# Substitutions in a minibinder against a Nicotiana protein

The starting design was a helical minibinder of 90 residues, set with its second and third helices against the target, a reverse transcriptase zinc-binding domain-containing protein from Nicotiana. Every structure and binding outcome here was a computed prediction, not a measurement.

Target sequence: MDAGLSYEDIMNMQSCSIKNIYHRLRGRFEKVSWRRIVCHNTGCPRWTFILTVAAHGKLYTKDRLQKWGLQVDQKCVLCNQANETIQHLFFECTYAKALWSALLTWQGIRRPVAGWDEELRLAEKKTKRNTAAAELYKMTAATTVYHVWKERNTRIFQAKVTGWEAMSKKIIQEIHCRSTKHTTGILHRLDWYPV

Starting design: SIEEIIDSLPLSPEAKKMVRFQIVQIMLLIEDYEEDGMSDEDLLMFAKFRIDDMIEQVDESDFDPEEKAIAKRVLKAALKAIEEFVEERR

Binder helix 2 lay across the target's Phe157, Leu65, Leu70, Tyr60 and Trp68, and its acidic end paired with target Arg64 and Lys58. Helix 3 covered a hydrophobic patch formed by target Ile21, Leu25 and Phe49, with salt bridges to target Arg24, Arg46 and Lys150. Both chains had a phenylalanine at position 49. This design served as the first running best.

## Trial 1: serine in place of Glu41, valine in place of Met45, asparagine in place of Phe49

Binder Glu41 had no steady contact, Met45 rested on target Ile21, and binder Phe49 met target Ile21, Pro45 and Phe49. Summary for these substitutions: a predicted setback. The variant could not be placed reliably on the target. Loss of hydrophobic cover over target Ile21 was a plausible cause, though no single substitution could be blamed.

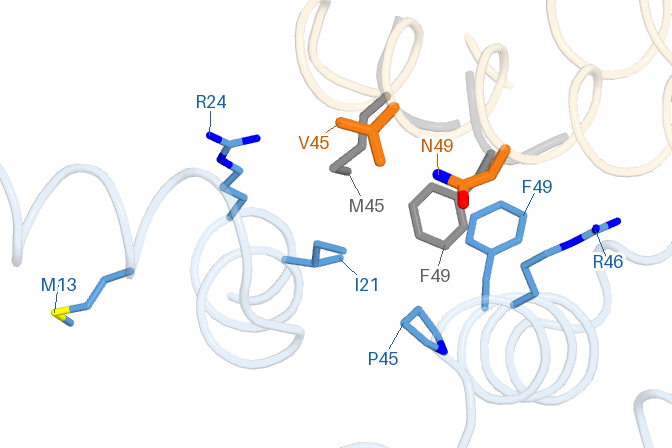
Asparagine in place of Phe49 and valine in place of Met45, with old side chains gray, new ones orange, and target residues, including Ile21, Pro45 and Phe49, blue. Dashes in these pictures mark polar contacts in a single prediction; the text goes by what most predictions agree on, which may be fewer bonds.

## Trial 2: leucine in place of Met18, lysine in place of Phe49, glutamate in place of Asp52

Binder Met18 lay against target Phe157, binder Phe49 occupied the hydrophobic patch, and Asp52 grazed target Arg46. The variant was expected to bind more weakly than the running best. No dependable pose emerged. Lysine may have been a poor match for a nonpolar site bordered by an arginine.

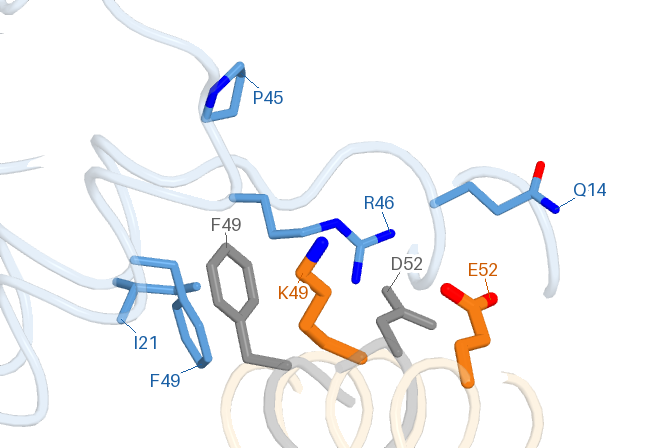
Lysine in place of Phe49 and glutamate in place of Asp52, near target Ile21, Arg46 and Phe49.

## Trial 3: alanine in place of Met27

Binder Met27 had no consistent target partner. On the matter of this substitution, predicted binding was essentially unaffected, and methionine stayed. The pose shifted, bringing Ala27 against target Met13 and Trp68 and giving binder Gln57 a backbone hydrogen bond with target Gln158. These contacts apparently brought no net benefit.

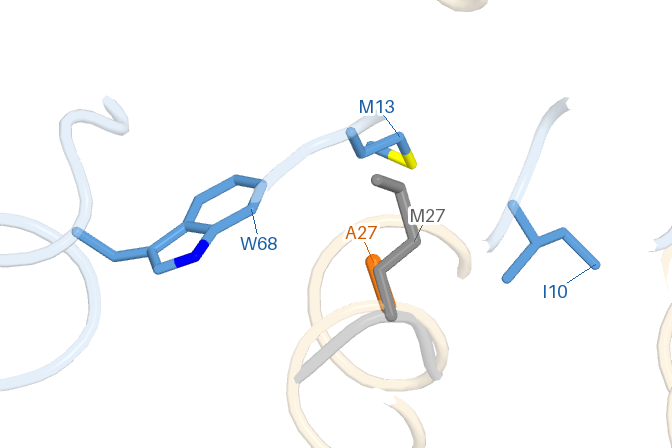
Alanine in place of Met27, near target Met13 and Trp68, with the old binder overlaid on the new pose.

## Trial 4: tryptophan in place of Phe21, arginine in place of Glu35, lysine in place of Gln57

Binder Phe21 nestled among target Leu65, Leu70 and Phe157. Binder Gln57 also touched that phenylalanine, while Glu35 had no steady partner. Summary for this set: a large predicted setback. The pose was too uncertain to assign contacts. Tryptophan may have crowded its site, or the added positive charge may have disagreed with the target's basic surface.

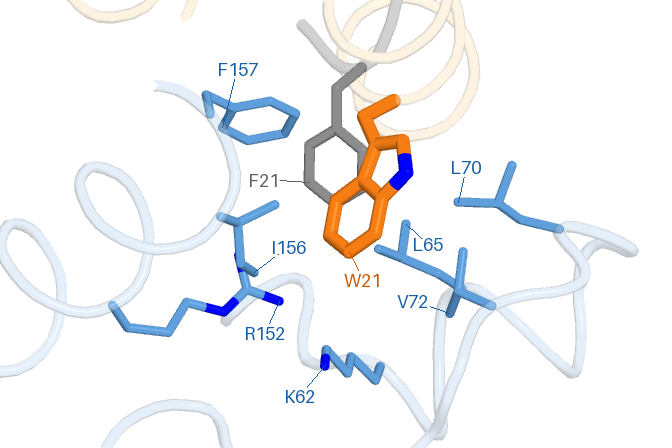
Tryptophan in place of Phe21, among target Leu65, Leu70 and Phe157.

## Trial 5: tyrosine in place of Glu14, methionine in place of Leu28, glutamate in place of Asp32

Binder Glu14 made no lasting contact, Leu28 sat on target Tyr60 and Trp68, and Asp32 formed a hydrogen bond to target Tyr60 and a salt bridge to Arg64. The variant was predicted to bind far more strongly, and it became the running best.

In a shifted pose, Tyr14 brushed target Phe157. Met28 kept leucine's partners and added target Arg64 and Leu65, while Glu32 retained both polar interactions and also lay against target Tyr60. The longer, flexible side chains probably fitted this surface more closely, although the trial did not separate their contributions from the tyrosine's.

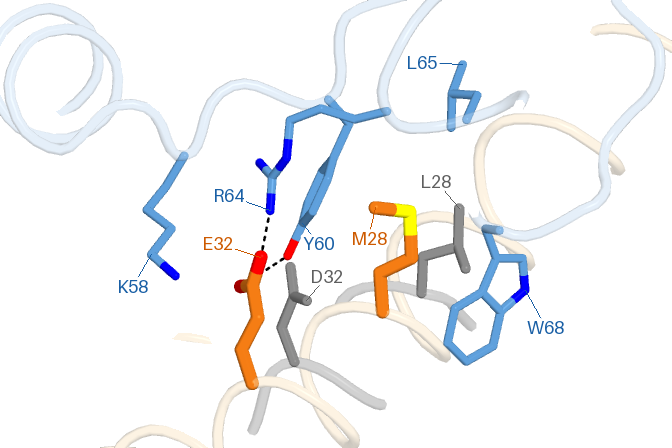
Methionine in place of Leu28 and glutamate in place of Asp32, beside target Tyr60, Arg64, Leu65 and Trp68.

## Trial 6: tyrosine in place of Val86

Val86, in binder helix 4, had no steady target contact. As for this substitution, modelled binding suffered badly. Tyr86 found no partner either. Elsewhere, binder Leu29 gained packing on target Tyr60 and Gly37 a backbone hydrogen bond to target Arg28, while Met27 left target Trp68. The contacts did not explain so large a loss; the bulky ring may have disturbed the binder's own packing.

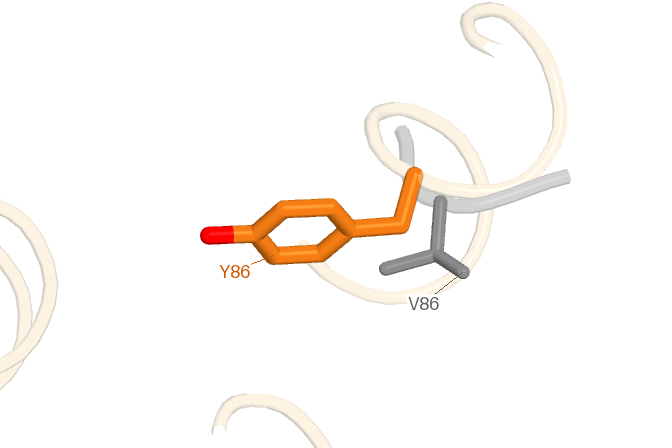
Tyrosine in place of Val86, with the old binder overlaid on the new pose and no target residue close enough to draw.

## Trial 7: glutamate in place of Met18, leucine in place of Met27, serine in place of Asp59

In the running best, Met18 touched target Phe157, Met27 touched target Trp68, and Asp59 had no regular partner. Summary for the trio: a large predicted setback. Glu18 and Leu27 kept those contacts, Ser59 remained unengaged, and binder Glu41 settled against target Arg24. A carboxylate beside the nonpolar ring of target Phe157 was a possible cost, but it was not tested alone.

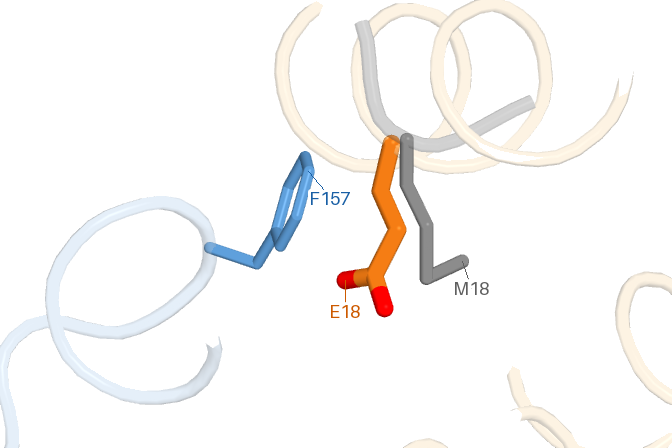
Glutamate in place of Met18, beside target Phe157.

## Trial 8: methionine in place of Lys48, methionine in place of Phe49, glutamate in place of Gln57

On binder helix 3, Lys48 skimmed target Met13, Phe49 leaned on target Arg46 and Phe49, and Gln57 met target Phe157. The variant was expected to bind more strongly than the running best, and all three substitutions were carried forward.

Met48 lightly touched target Ile10, Met49 lay against target Ile21 and Phe49, and Glu57 packed and hydrogen-bonded with target Asn153. Binder Tyr14, Asp42 and Asp62 gained contacts with target Ala159, Arg28 and Gln158, respectively, while Asp53 lost its salt bridge to target Arg46. Alongside the earlier asparagine and lysine variants, this suggested that position 49 suited a hydrophobic side chain, though it was never changed alone.

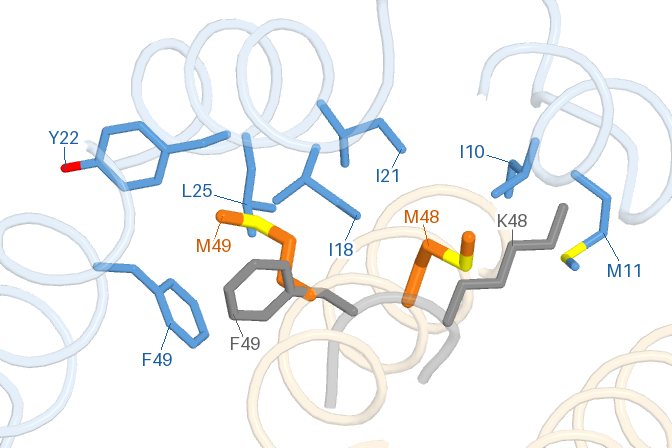
Methionines in place of Phe49 and Lys48, near target Ile10, Ile21 and Phe49.

## Trial 9: tryptophan in place of Met18, methionine in place of Glu31, serine in place of Arg50

Binder Met18 touched target Phe157, and Glu31 packed and hydrogen-bonded with target Trp68. Binder Arg50 stretched across target Phe49, Val53 and Tyr60 and hydrogen-bonded to the backbone of target Lys58. On the matter of these substitutions, predicted binding suffered.

Trp18 stayed on target Phe157, but Met31 disengaged, Ser50 scarcely reached target Phe49, and binder Val24 and Met27 came off target Trp68. Serine was presumably too short to replace either arginine's packing or its hydrogen bond, and the losses around the target tryptophan may have added to the cost.

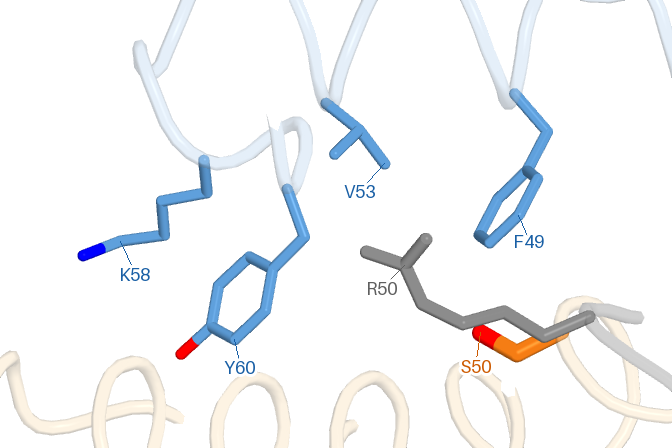
Serine in place of Arg50, near target Phe49, Val53, Lys58 and Tyr60.

## Trial 10: tryptophan in place of Phe46, serine in place of Glu56, arginine in place of Leu79

Binder Phe46 rested on target Leu25 and Glu56 on target Arg46, while Leu79 had no stable contact. Summary for this combination: a neutral change in predicted binding, which was not kept. Trp46 spread over target Leu25, Phe49 and Val53, Ser56 hydrogen-bonded to target Arg46, and Arg79 found no partner. Either the broader contact added little or another substitution offset it.

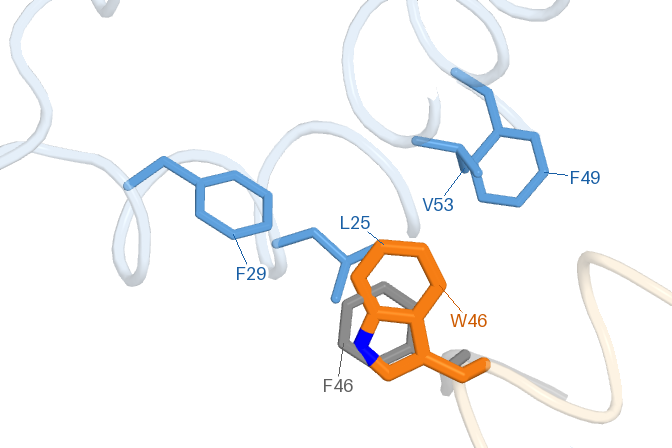
Tryptophan in place of Phe46, near target Leu25, Phe49 and Val53.

## Trial 11: glutamate in place of Asp36, leucine in place of Glu41, aspartate in place of Glu56

Binder Asp36 formed a salt bridge with target Lys58, Glu41 by now paired with target Arg24 and Arg28, and Glu56 lay on target Arg46. The variant was predicted to bind far more weakly than the running best. Glu36 kept its bridge and Asp56 gained one to target Arg46, but Leu41 lost both arginines. Removing that charge pairing probably contributed to the decline.

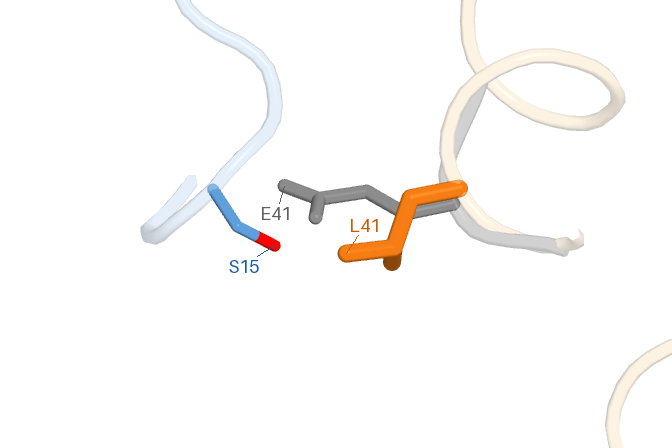
Leucine in place of Glu41, with target Ser15 and the old binder overlaid on the new pose.

## Trial 12: aspartate in place of Glu56

Binder Glu56, which lay against target Arg46, was now changed alone. With the shorter acid, computed binding suffered. Asp56 kept the packing and added a salt bridge to that arginine, while binder Glu31 lost its packing on target Trp68. The local contacts did not explain the result, though a shorter reach may have strained the fit elsewhere. This substitution could have accounted for part of the previous trial's loss.

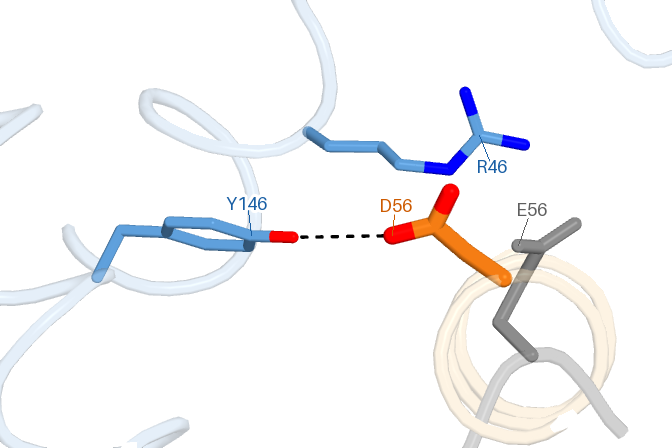
Aspartate in place of Glu56, near target Arg46 and Tyr146.

## Trial 13: glutamine in place of Tyr14

Binder Tyr14 covered target Phe157, Gln158 and Ala159, where a helix gave way to a loop. Summary for glutamine here: a large predicted setback. Gln14 hydrogen-bonded to the backbone of target Ile156 and Phe157, but the pose moved and binder Lys17 left target Ile156. The ring's broad packing seemed worth more than these hydrogen bonds, which suggested that tyrosine had contributed in trial 5.

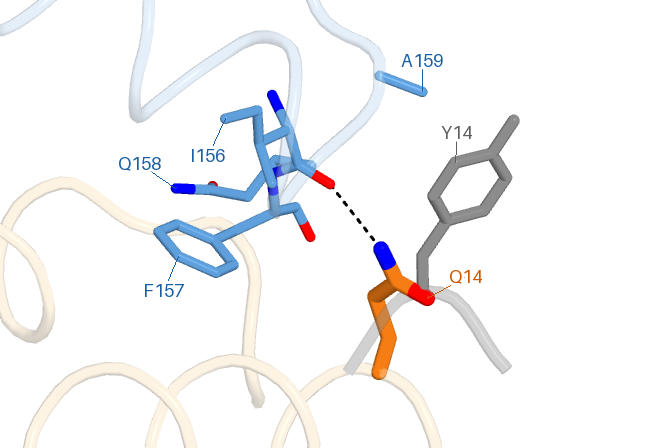
Glutamine in place of Tyr14, beside target Ile156, Phe157, Gln158 and Ala159.

## Trial 14: proline in place of Lys17, tyrosine in place of Glu41, lysine in place of Glu56

Binder Lys17 lay along target Ile156 and Phe157, Glu41 bridged target Arg24 and Arg28, and Glu56 touched target Arg46. The variant was expected to bind much more weakly than the running best.

Pro17 only grazed target Phe157, Tyr41 traded salt bridges for packing on target Arg24, Leu25 and Arg28, and Lys56 put a positive charge against target Arg46. The pose shifted, gaining contacts with target Tyr7, Ile10 and Val53 but losing others with Leu70 and Ala159. Helix distortion by proline, lost charge pairing and repulsion could each have contributed.

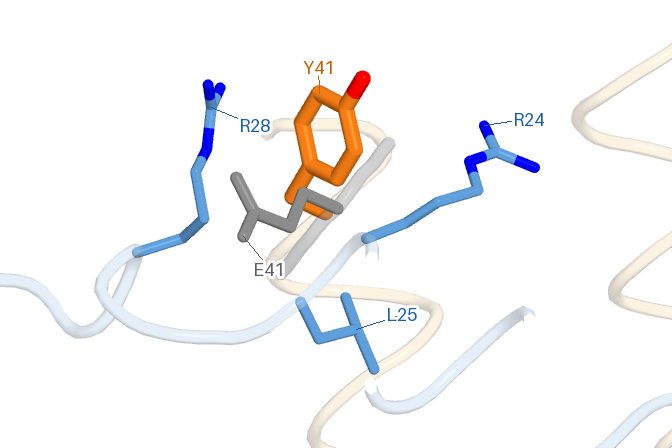
Tyrosine in place of Glu41, near target Arg24, Leu25 and Arg28, with the old binder overlaid on the new pose.

## Trial 15: arginine in place of Lys80

Lys80, in binder helix 4, had no persistent target contact. On the matter of arginine here, predicted binding was about the same, and lysine was retained. Arg80 was likewise unengaged, so exchanging one positive side chain for another probably altered little.

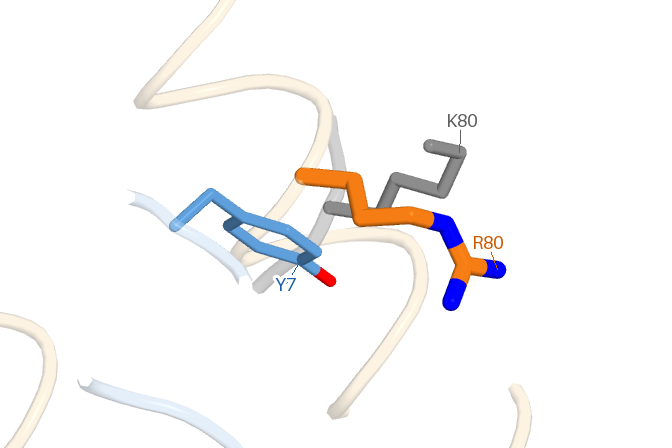
Arginine in place of Lys80, with target Tyr7.

## Trial 16: methionine in place of Phe46

Binder Phe46 rested on target Leu25 in the hydrophobic patch. Summary for methionine here: a predicted improvement, adopted as the running best. Met46 settled against target Phe49 instead. Since the larger tryptophan had brought no evident gain in trial 10, a flexible fit may have mattered more than bulk.

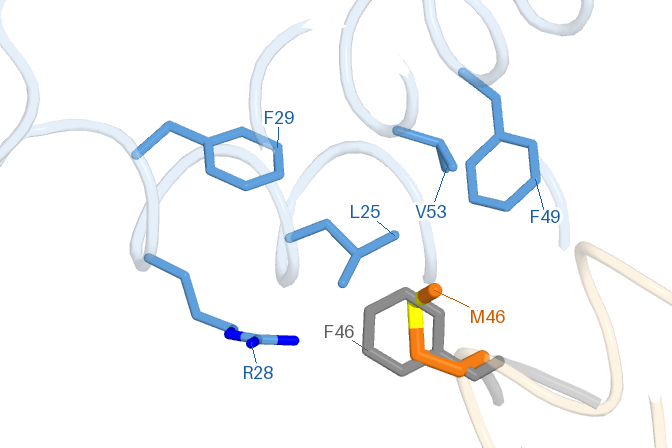
Methionine in place of Phe46, near target Leu25, Phe49 and Val53.

## Trial 17: tyrosine in place of Val86

Binder Val86 still lacked a steady target contact in the new running best. The tyrosine variant was predicted to bind far more weakly and was not kept. Tyr86 again found no partner. Binder Asp52 gained a hydrogen bond to target Gln14, but Glu32 lost its hold on target Tyr60 and Arg50 its bond to the backbone of target Lys58. The repeated loss suggested an indirect effect through the binder's fold.

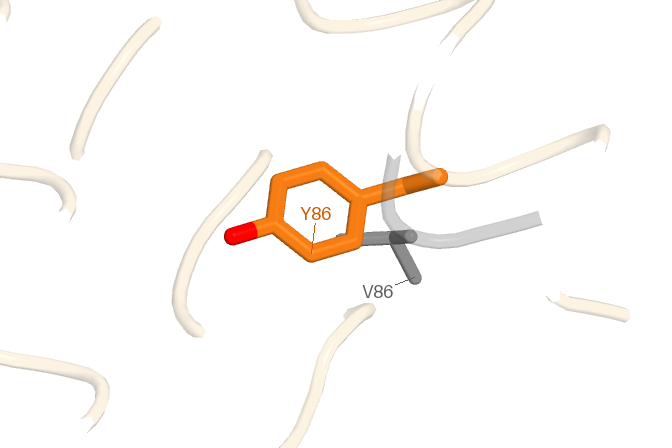
Tyrosine in place of Val86, with no target residue near enough to draw.

## The resulting design

The overall best came from trial 16 and was predicted to bind far better than the start, with a confidently modelled interface. It carried Tyr14, Met28 and Glu32 from trial 5, Met48, Met49 and Glu57 from trial 8, and Met46.

Final sequence: SIEEIIDSLPLSPYAKKMVRFQIVQIMMLIEEYEEDGMSDEDLLMMAMMRIDDMIEEVDESDFDPEEKAIAKRVLKAALKAIEEFVEERR

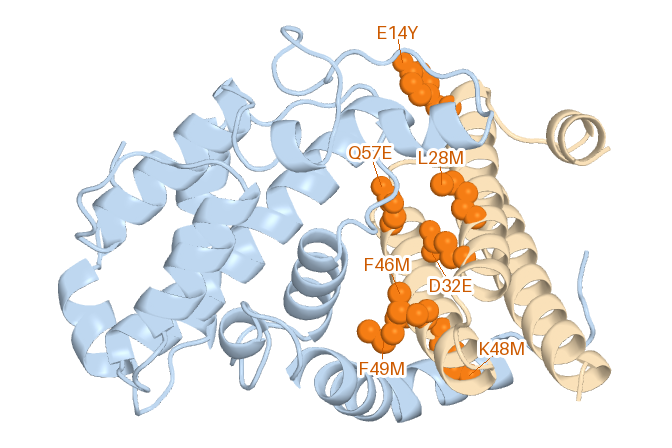
The whole final complex, with the target pale blue, the binder pale orange, and side chains that differ from the start as orange spheres.

## What this target wants from a binder

On binder helix 2, the predictions favored broad packing: tyrosine at 14, methionine at 18 and phenylalanine at 21 around target Phe157, and methionine at 28 among target Tyr60, Leu65 and Trp68. On helix 3, they favored flexible hydrophobic side chains at 45, 46, 48 and 49 over target Ile21 and Phe49. Of these positions, only 14 and 46 were tested singly.

Around those patches, the favored designs answered the target's basic residues with acids: binder Glu32 for target Arg64, Asp36 for Lys58, Glu41 and Asp42 for Arg24 and Arg28, and Glu56 for Arg46. They also kept binder Glu31 on target Trp68, Glu57 on target Asn153, and the long Arg50 reaching the target backbone.

The predictions disfavored glutamine at 14, aspartate at 56 and tyrosine at 86. With less certainty, because other substitutions came along, they also disfavored polar residues at 49, proline at 17, tryptophan at 21, serine at 50, lysine at 56 and loss of the acid at 41. An extra hydrogen bond or salt bridge was not in itself enough to improve predicted binding.